The starting design is a 93-residue minibinder that lays its first and third helices against a bacterial Mor transcription activator domain-containing protein. All structures and binding outcomes described here are computed predictions, and none is measured in an assay.

Target sequence: MDLSHSWGKGYDPVHELMRAIILRAVEDYNSKGELKEEAIEYMNSEEEEYIFSFRAICRRFGFDPDKTRYAIMNAQHRISTRRRAA

Starting binder sequence: SAYTQMVINSLEYMLNLLQAFLDKLEEKARHKPKILAKALSLKAQLAKLKRQYAAFKAGPPDDYDKVSEFFEKLKYGLVMLVRRAAKVAKELQ

Here is the predicted structure of the unmutated complex.
Amino acid sequence: MDLSHSWGKGYDPVHELMRAIILRAVEDYNSKGELKEEAIEYMNSEEEEYIFSFRAICRRFGFDPDKTRYAIMNAQHRISTRRRAA
Amino acid sequence: SAYTQMVINSLEYMLNLLQAFLDKLEEKARHKPKILAKALSLKAQLAKLKRQYAAFKAGPPDDYDKVSEFFEKLKYGLVMLVRRAAKVAKELQ
């Protein structure tokens, strides 16, 4: 039996990728040009069928996608500077 | 090692999920040549990541730092593909 399941209940390699995707979107939103535009488009998408869509990831983490997008796009520094695990 | 096996299992799961999604995008784009070209380009990029993964799986290094480095490298490649795939998916809406 994999002991990491009981002690790493919050640890999940897929969740780690999902967090990296969201953090990248935050970083890109606070940048300029094509990267910012792509981040806006990603966060505004209504797509939920795709496991790594913004909305699907938010729901996986227990967050409201609309509130999360609003917080990122109207970021106080505390959201835009969230520390990466890496 | 247990860590190396976790990295392998995680990457395989992630790669398979993205493969299935890109196959669906390709099918949806069958009659839209510009979008189809983008989906095929994404599948080619995923194939490159899968080749890197296959090489890693066949002979993973013993060094924890090298395994972790590879894991981080492939994760960032997947992050880039995810964003591009989402854009193609939106163009099909």

On binder helix 1, M6, S10 and M14 gather around the target's P13, while L17 and F21 meet the target's loop residues I51 and Y50, respectively. On helix 3, V79 rests against the target's A20, I21 and R24, and V82 against its I21, Y50 and F52. Salt bridges flank this packing, joining binder K75 to target E16, and binder R83 to target D28 and E38. Each mutant carries one edit to the reference, meaning the best binder so far, which is initially the starting design.

## Mutant 1: K75N

K75N replaces the helix 3 lysine that pairs with the target's E16 and lies against its L17. According to the prediction, the edit makes the binder worse at holding the target. The mutant cannot be placed on the target with confidence, so its contacts are unknown, but a short, neutral asparagine cannot supply the salt bridge.

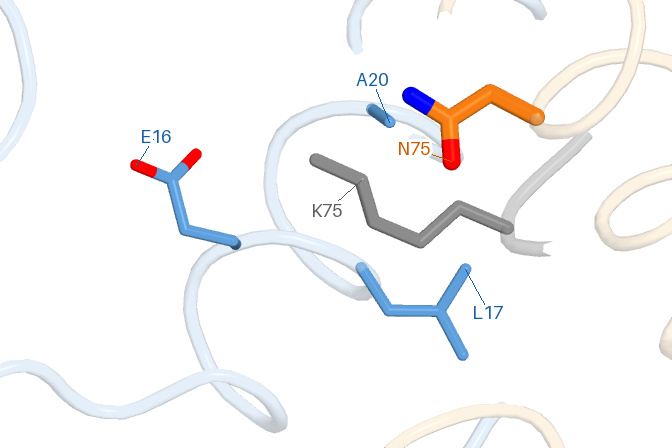
K75N beside target E16, L17 and A20, with the old side chain in gray, the new one in orange and target residues in blue. In every panel, a dashed line is a polar contact in that particular model; only those that persist from model to model count as bonds in the text.

## Mutant 2: A85G

A85G removes the methyl group of a helix 3 alanine that only grazes the target's Y50. With it in place, the binder is predicted to outbind the reference, and the edit is kept. G85 has no stable target contact, but binder E72 no longer sits close to the like-charged target E16. A small shift that eases this repulsion may contribute.

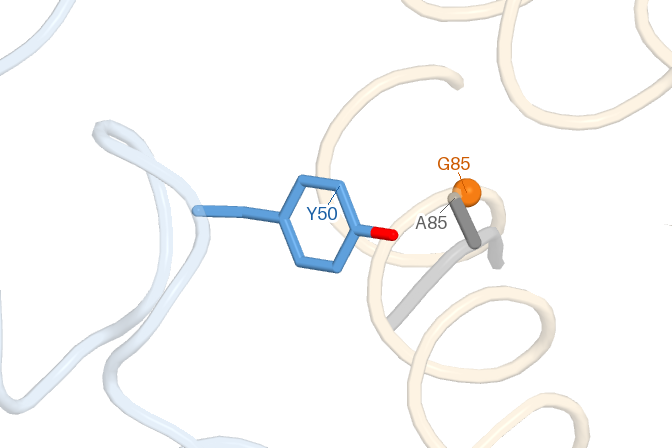
A85G beside the target's Y50.

## Mutant 3: Y13N

Y13N puts a small amide in place of a helix 1 ring that covers the target's L3, P13 and V14. Predicted binding holds steady, and the reference is unchanged. N13 merely brushes target P13, which suggests that the tyrosine's broader packing brings little net benefit.

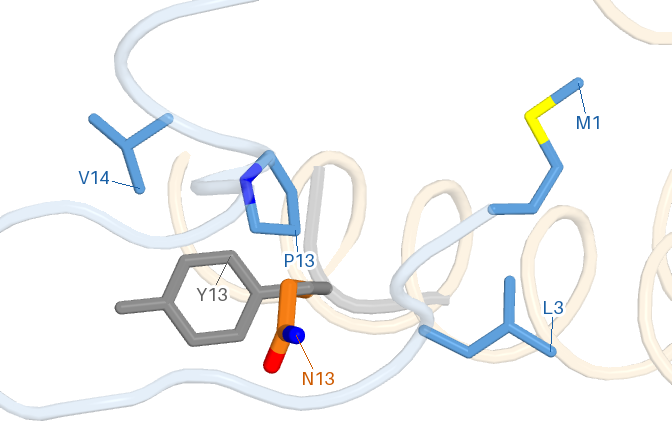
Y13N with target M1, L3, P13 and V14.

## Mutant 4: Y13T

Y13T exchanges the same tyrosine, lying across target L3, P13 and V14, for threonine. According to the prediction, this variant binds better than the reference, and it takes over that role. T13 packs against target P13 alone, and its compact, branched side chain may fit the proline ring well. The gain comes even though binder E72 again approaches target E16.

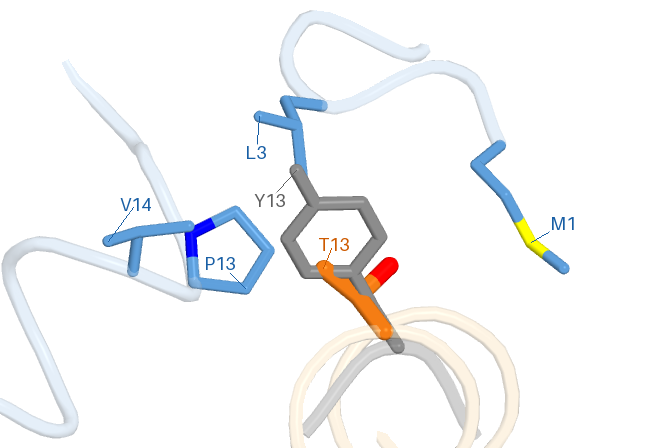
Y13T with target M1, L3, P13 and V14.

## Mutant 5: T13W

T13W introduces a large indole where threonine rests on the target's P13. The computed result is a loss of binding relative to the reference, so threonine stays. Tryptophan also reaches only that proline, and its extra bulk probably has to be accommodated without any return in packing.

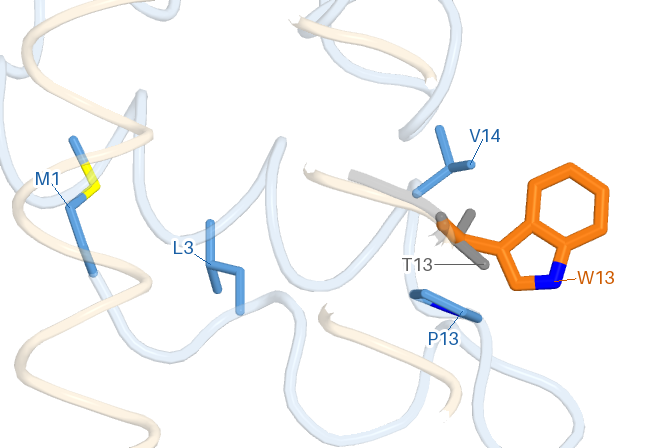
T13W with target M1, L3, P13 and V14.

## Mutant 6: F21E

F21E places a glutamate on helix 1 where phenylalanine leans on the target's Y50. The edit is predicted to make the binder far better at holding the target, and it is carried forward. E21 lies against target I51, while binder L17, L18 and L25 pick up contacts with target I51, F52 and Y50, respectively. Removing the rigid aromatic ring plausibly lets the helix settle along this loop; no salt bridge points to a role for the new charge.

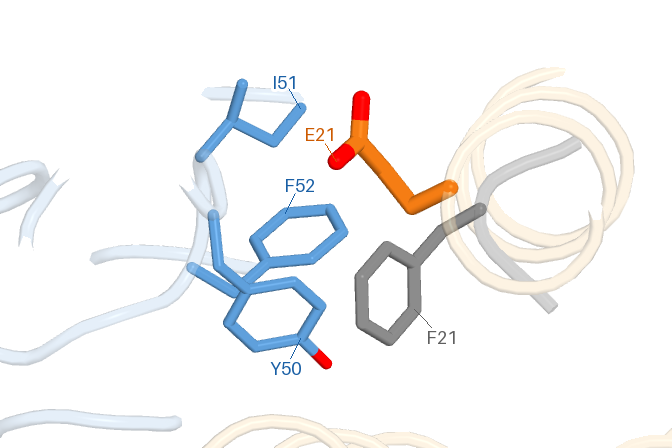
F21E beside target Y50, I51 and F52.

## Mutant 7: K28Y

K28Y replaces a helix 1 lysine that forms a salt bridge with the target's E49. In the model, the mutant underperforms the reference and is set aside. Y28 finds no lasting partner on the target, so the lost charge pair is the likely cost.

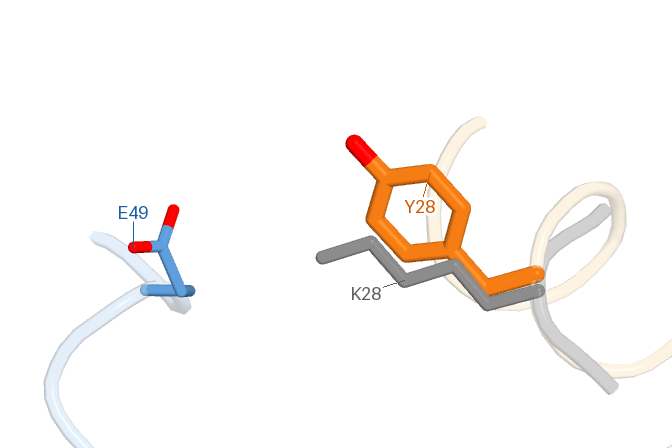
K28Y beside the target's E49.

## Mutant 8: K75F

K75F swaps the lysine paired with target E16 for an aromatic ring. Predicted binding weakens, and lysine is retained. F75 contacts target M1, L17 and A20, and binder Y3 and Y76 gain contacts with target L3 and R24, respectively. However, the salt bridge disappears, helix 1 loses contacts with target Y11 and E16, and binder R83 nears the like-charged target R24. The added packing apparently cannot repay these costs.

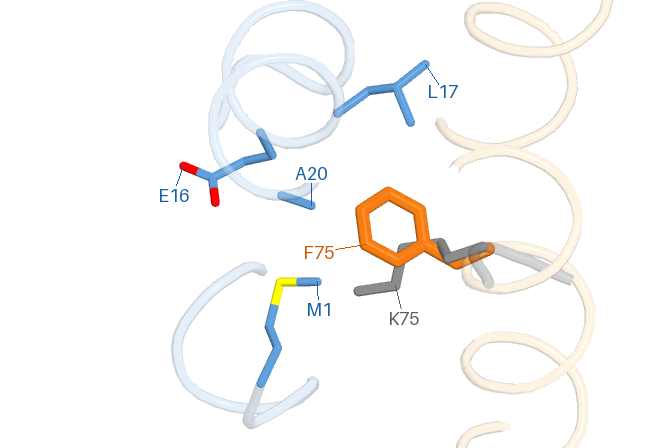
K75F with target M1, E16, L17 and A20.

## Mutant 9: K87N

K87N shortens and neutralizes a helix 3 side chain that lies along the target's E41. The variant is predicted to bind worse than the reference and is not kept. N87 scarcely reaches the glutamate, suggesting that lysine's length, its positive charge or both matter here.

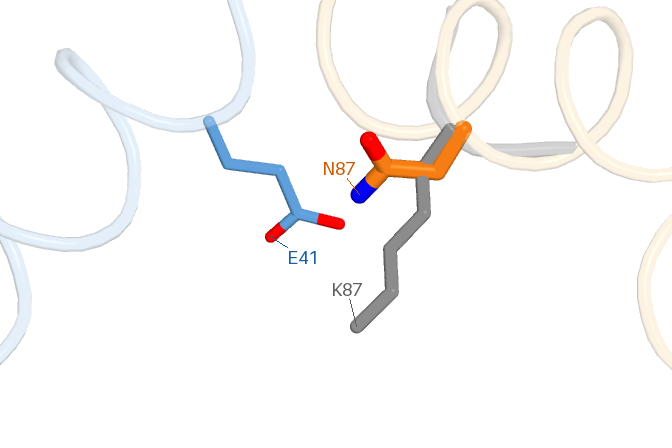
K87N beside the target's E41.

## Mutant 10: E21H

E21H puts an imidazole ring where glutamate rests against target I51. The modelled result is a loss of binding, and glutamate stays. H21 touches target Y50 and I51, while binder L18 and L25 lose their contacts with target F52 and Y50. As with phenylalanine, a flat aromatic ring may sit awkwardly against this loop, though the contacts alone do not establish the cause.

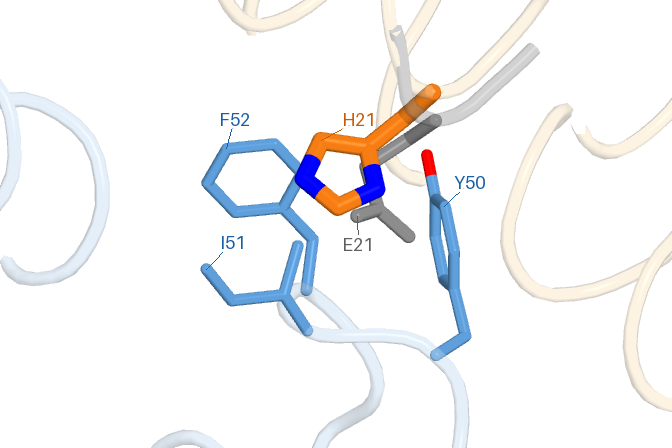
E21H beside target Y50, I51 and F52.

## Mutant 11: A2S

A2S adds a hydroxyl near the start of helix 1, where alanine touches the target's W7. According to the prediction, the binder is no better or worse at holding the target, so the reference stands. S2 keeps no consistent contact, which implies that this peripheral packing contributes little.

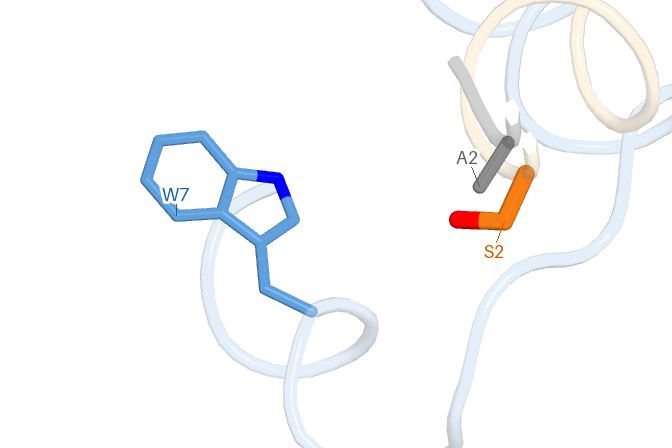
A2S beside the target's W7.

## Mutant 12: Y64D

Y64D replaces a helix 3 tyrosine that has no persistent contact with the target. With aspartate in place, the binder is expected to match the reference, and the edit is not adopted. D64 likewise finds no regular partner, consistent with a position outside the working interface.

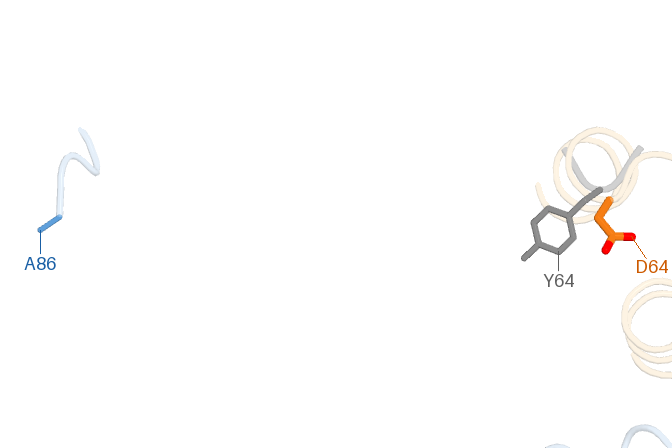
Y64D with the target's A86.

## Mutant 13: V82L

V82L enlarges a helix 3 residue that nestles among target I21, Y50 and F52 and makes a backbone hydrogen bond to that tyrosine. Computed binding holds steady, leaving the reference as it is. L82 keeps the hydrogen bond and packs against target L17, I21 and F52. Binder S10, L17 and L18, however, lose interactions with target Y11, I51 and F52, respectively, so new packing may be offset by a looser helix 1.

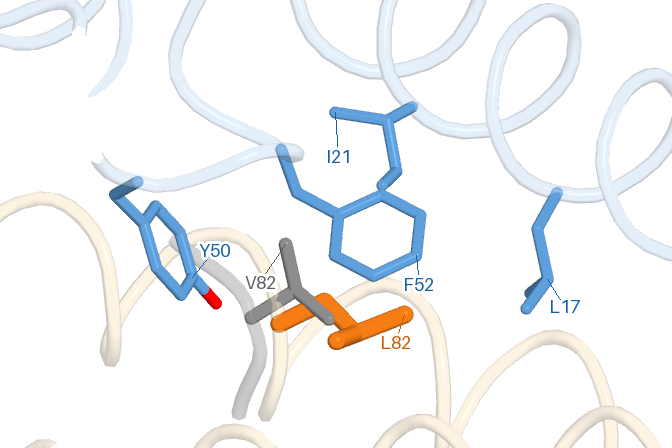
V82L with target L17, I21, Y50 and F52.

## Mutant 14: V82A

V82A trims the same valine, set among target I21, Y50 and F52, to alanine. The variant is predicted to bind better than the reference and replaces it. A82 still touches target I21 and F52 and preserves the backbone hydrogen bond, while binder R84 gains packing and a salt bridge with target E38. The smaller side chain may let helix 3 seat itself so that this pair can form.

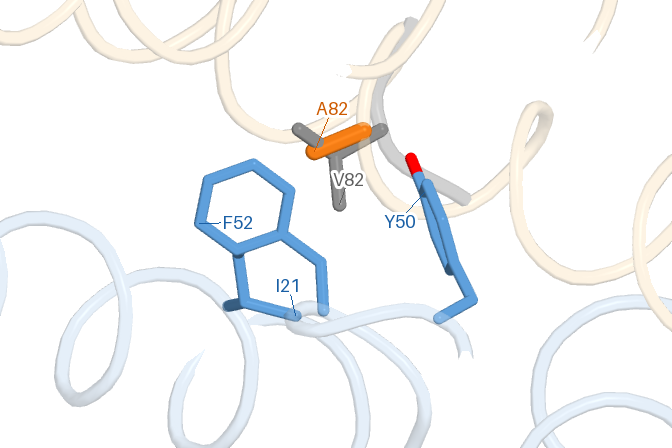
V82A with target I21, Y50 and F52.

## Mutant 15: A86M

A86M lengthens a helix 3 side chain tucked against the target's Y42 and Y50. The computed outcome is weaker binding than the reference, so alanine remains. M86 additionally reaches target E47 and S53, and binder E21 gains contacts with the target loop. Yet binder R83 trades its salt bridge with target E38 for packing against target I21, and binder M80 leaves target R24. Methionine probably wedges helix 3 out of a more favorable position.

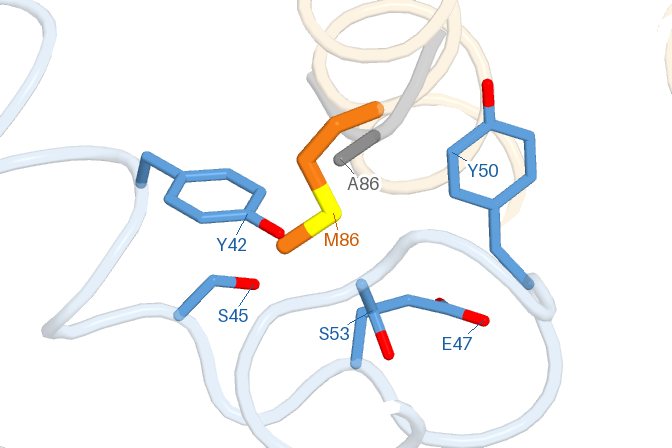
A86M with target Y42, S45, E47, Y50 and S53.

## Mutant 16: L78M

L78M substitutes a more flexible side chain for a helix 3 leucine that just skims target L17. The prediction leaves the binder's hold on the target about the same, and the edit is dropped. M78 makes equally marginal contact. Elsewhere, binder E21 gains target F52 and binder M6 loses target Y11, changes that may be minor or may cancel.

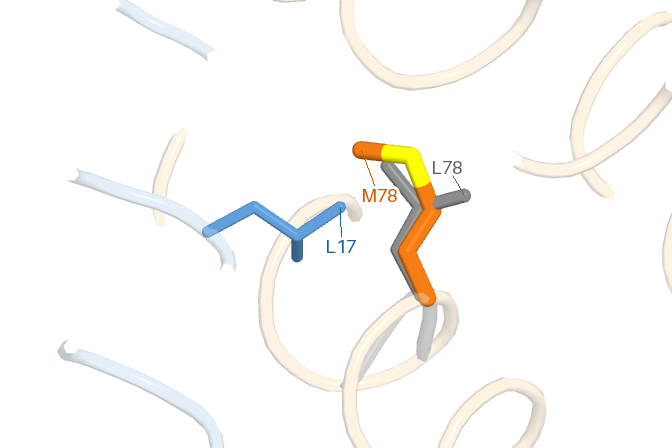
L78M beside the target's L17.

## Mutant 17: E21P

E21P replaces the glutamate against target I51 with proline. In the model, this binder matches the reference, which is retained. P21 contacts target Y50 and I51, while binder L17 loses its contact with that isoleucine. Proline is uncharged and often strains a helix, so its tolerance suggests that the site does not depend on a negative charge.

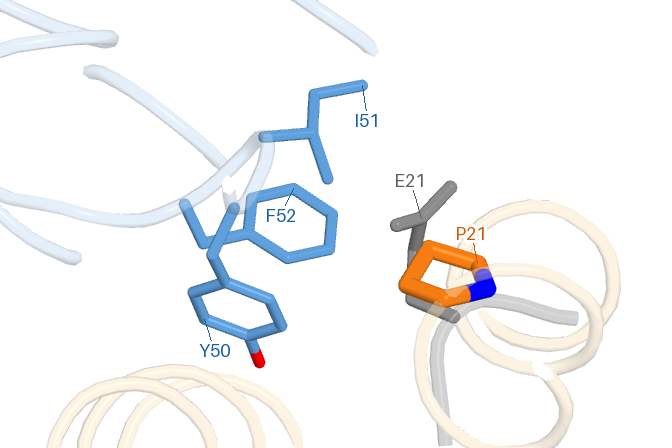
E21P beside target Y50, I51 and F52.

## Mutant 18: E21L

E21L exchanges that glutamate, still resting on target I51, for a branched hydrocarbon. Predicted binding holds steady, and the reference keeps glutamate. L21 spreads across target Y50, I51 and F52, perhaps compensating for the loop contacts that binder L18 and L25 lose. The histidine mutant loses the same contacts, so their absence alone cannot explain its result.

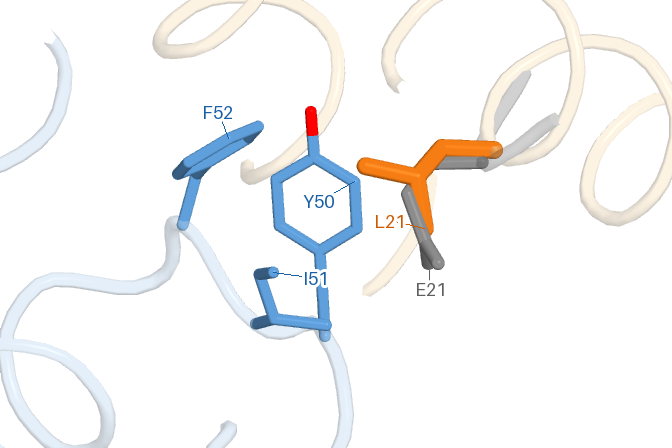
E21L beside target Y50, I51 and F52.

## Mutant 19: A86G

A86G removes the methyl group that meets the target's Y42 and Y50. According to the prediction, the variant binds no differently from the reference, and it is not carried forward. G86 retains only a glancing contact with target Y50, suggesting that staying small matters more here than the packing itself.

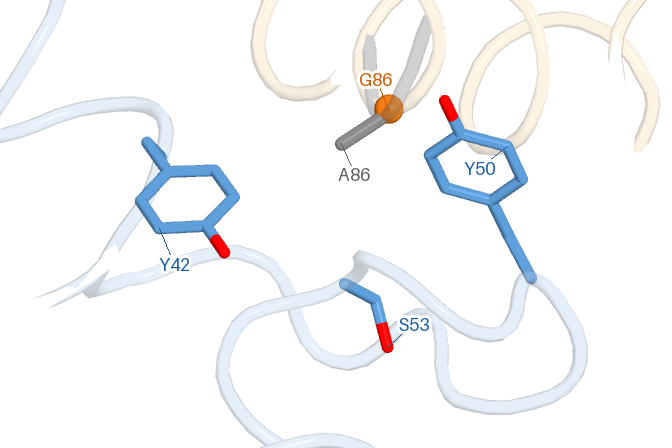
A86G with target Y42, Y50 and S53.

## The final design and the target's preferences

The best design is mutant 14, which combines Y13T, F21E, V82A and A85G and is predicted to bind far better than the starting design.

Final binder sequence: SAYTQMVINSLETMLNLLQAELDKLEEKARHKPKILAKALSLKAQLAKLKRQYAAFKAGPPDDYDKVSEFFEKLKYGLVMLARRGAKVAKELQ

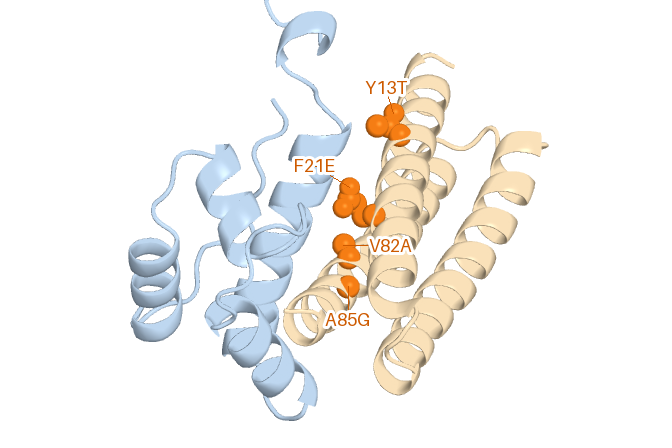
The final complex, with the target in pale blue, the binder in pale orange and side chains that differ from the start as orange spheres.

The predictions favor a closely fitted, largely nonpolar interface bordered by positive charges. Binder M6, S10, T13 and M14 cover the target's Y11 and P13 region, and binder L17, L18, E21 and L25 follow its loop from Y50 to F52. On helix 3, V79, A82 and A86 span the target surface around I21, Y42 and Y50. Long, basic side chains answer the surrounding acids: binder K28 pairs with target E49, K75 with E16, R83 with D28 and E38, R84 with E38, and K87 with E41. Every tested replacement of binder K28, K75 or K87 weakens predicted binding, so these lysines are best preserved.

At the packing positions that are varied, the predictions mostly favor modest size: threonine at binder position 13, alanine at 82, glycine at 85, and alanine or glycine at 86. Position 21 accepts glutamate, proline or leucine about equally, while the edits at 2, 64 and 78 make little difference. The choices to avoid are phenylalanine or histidine at 21, tryptophan at 13 and methionine at 86. Against this target, a side chain that touches more residues does not necessarily improve predicted binding, and what seems to count is whether both helices can settle with their salt bridges intact.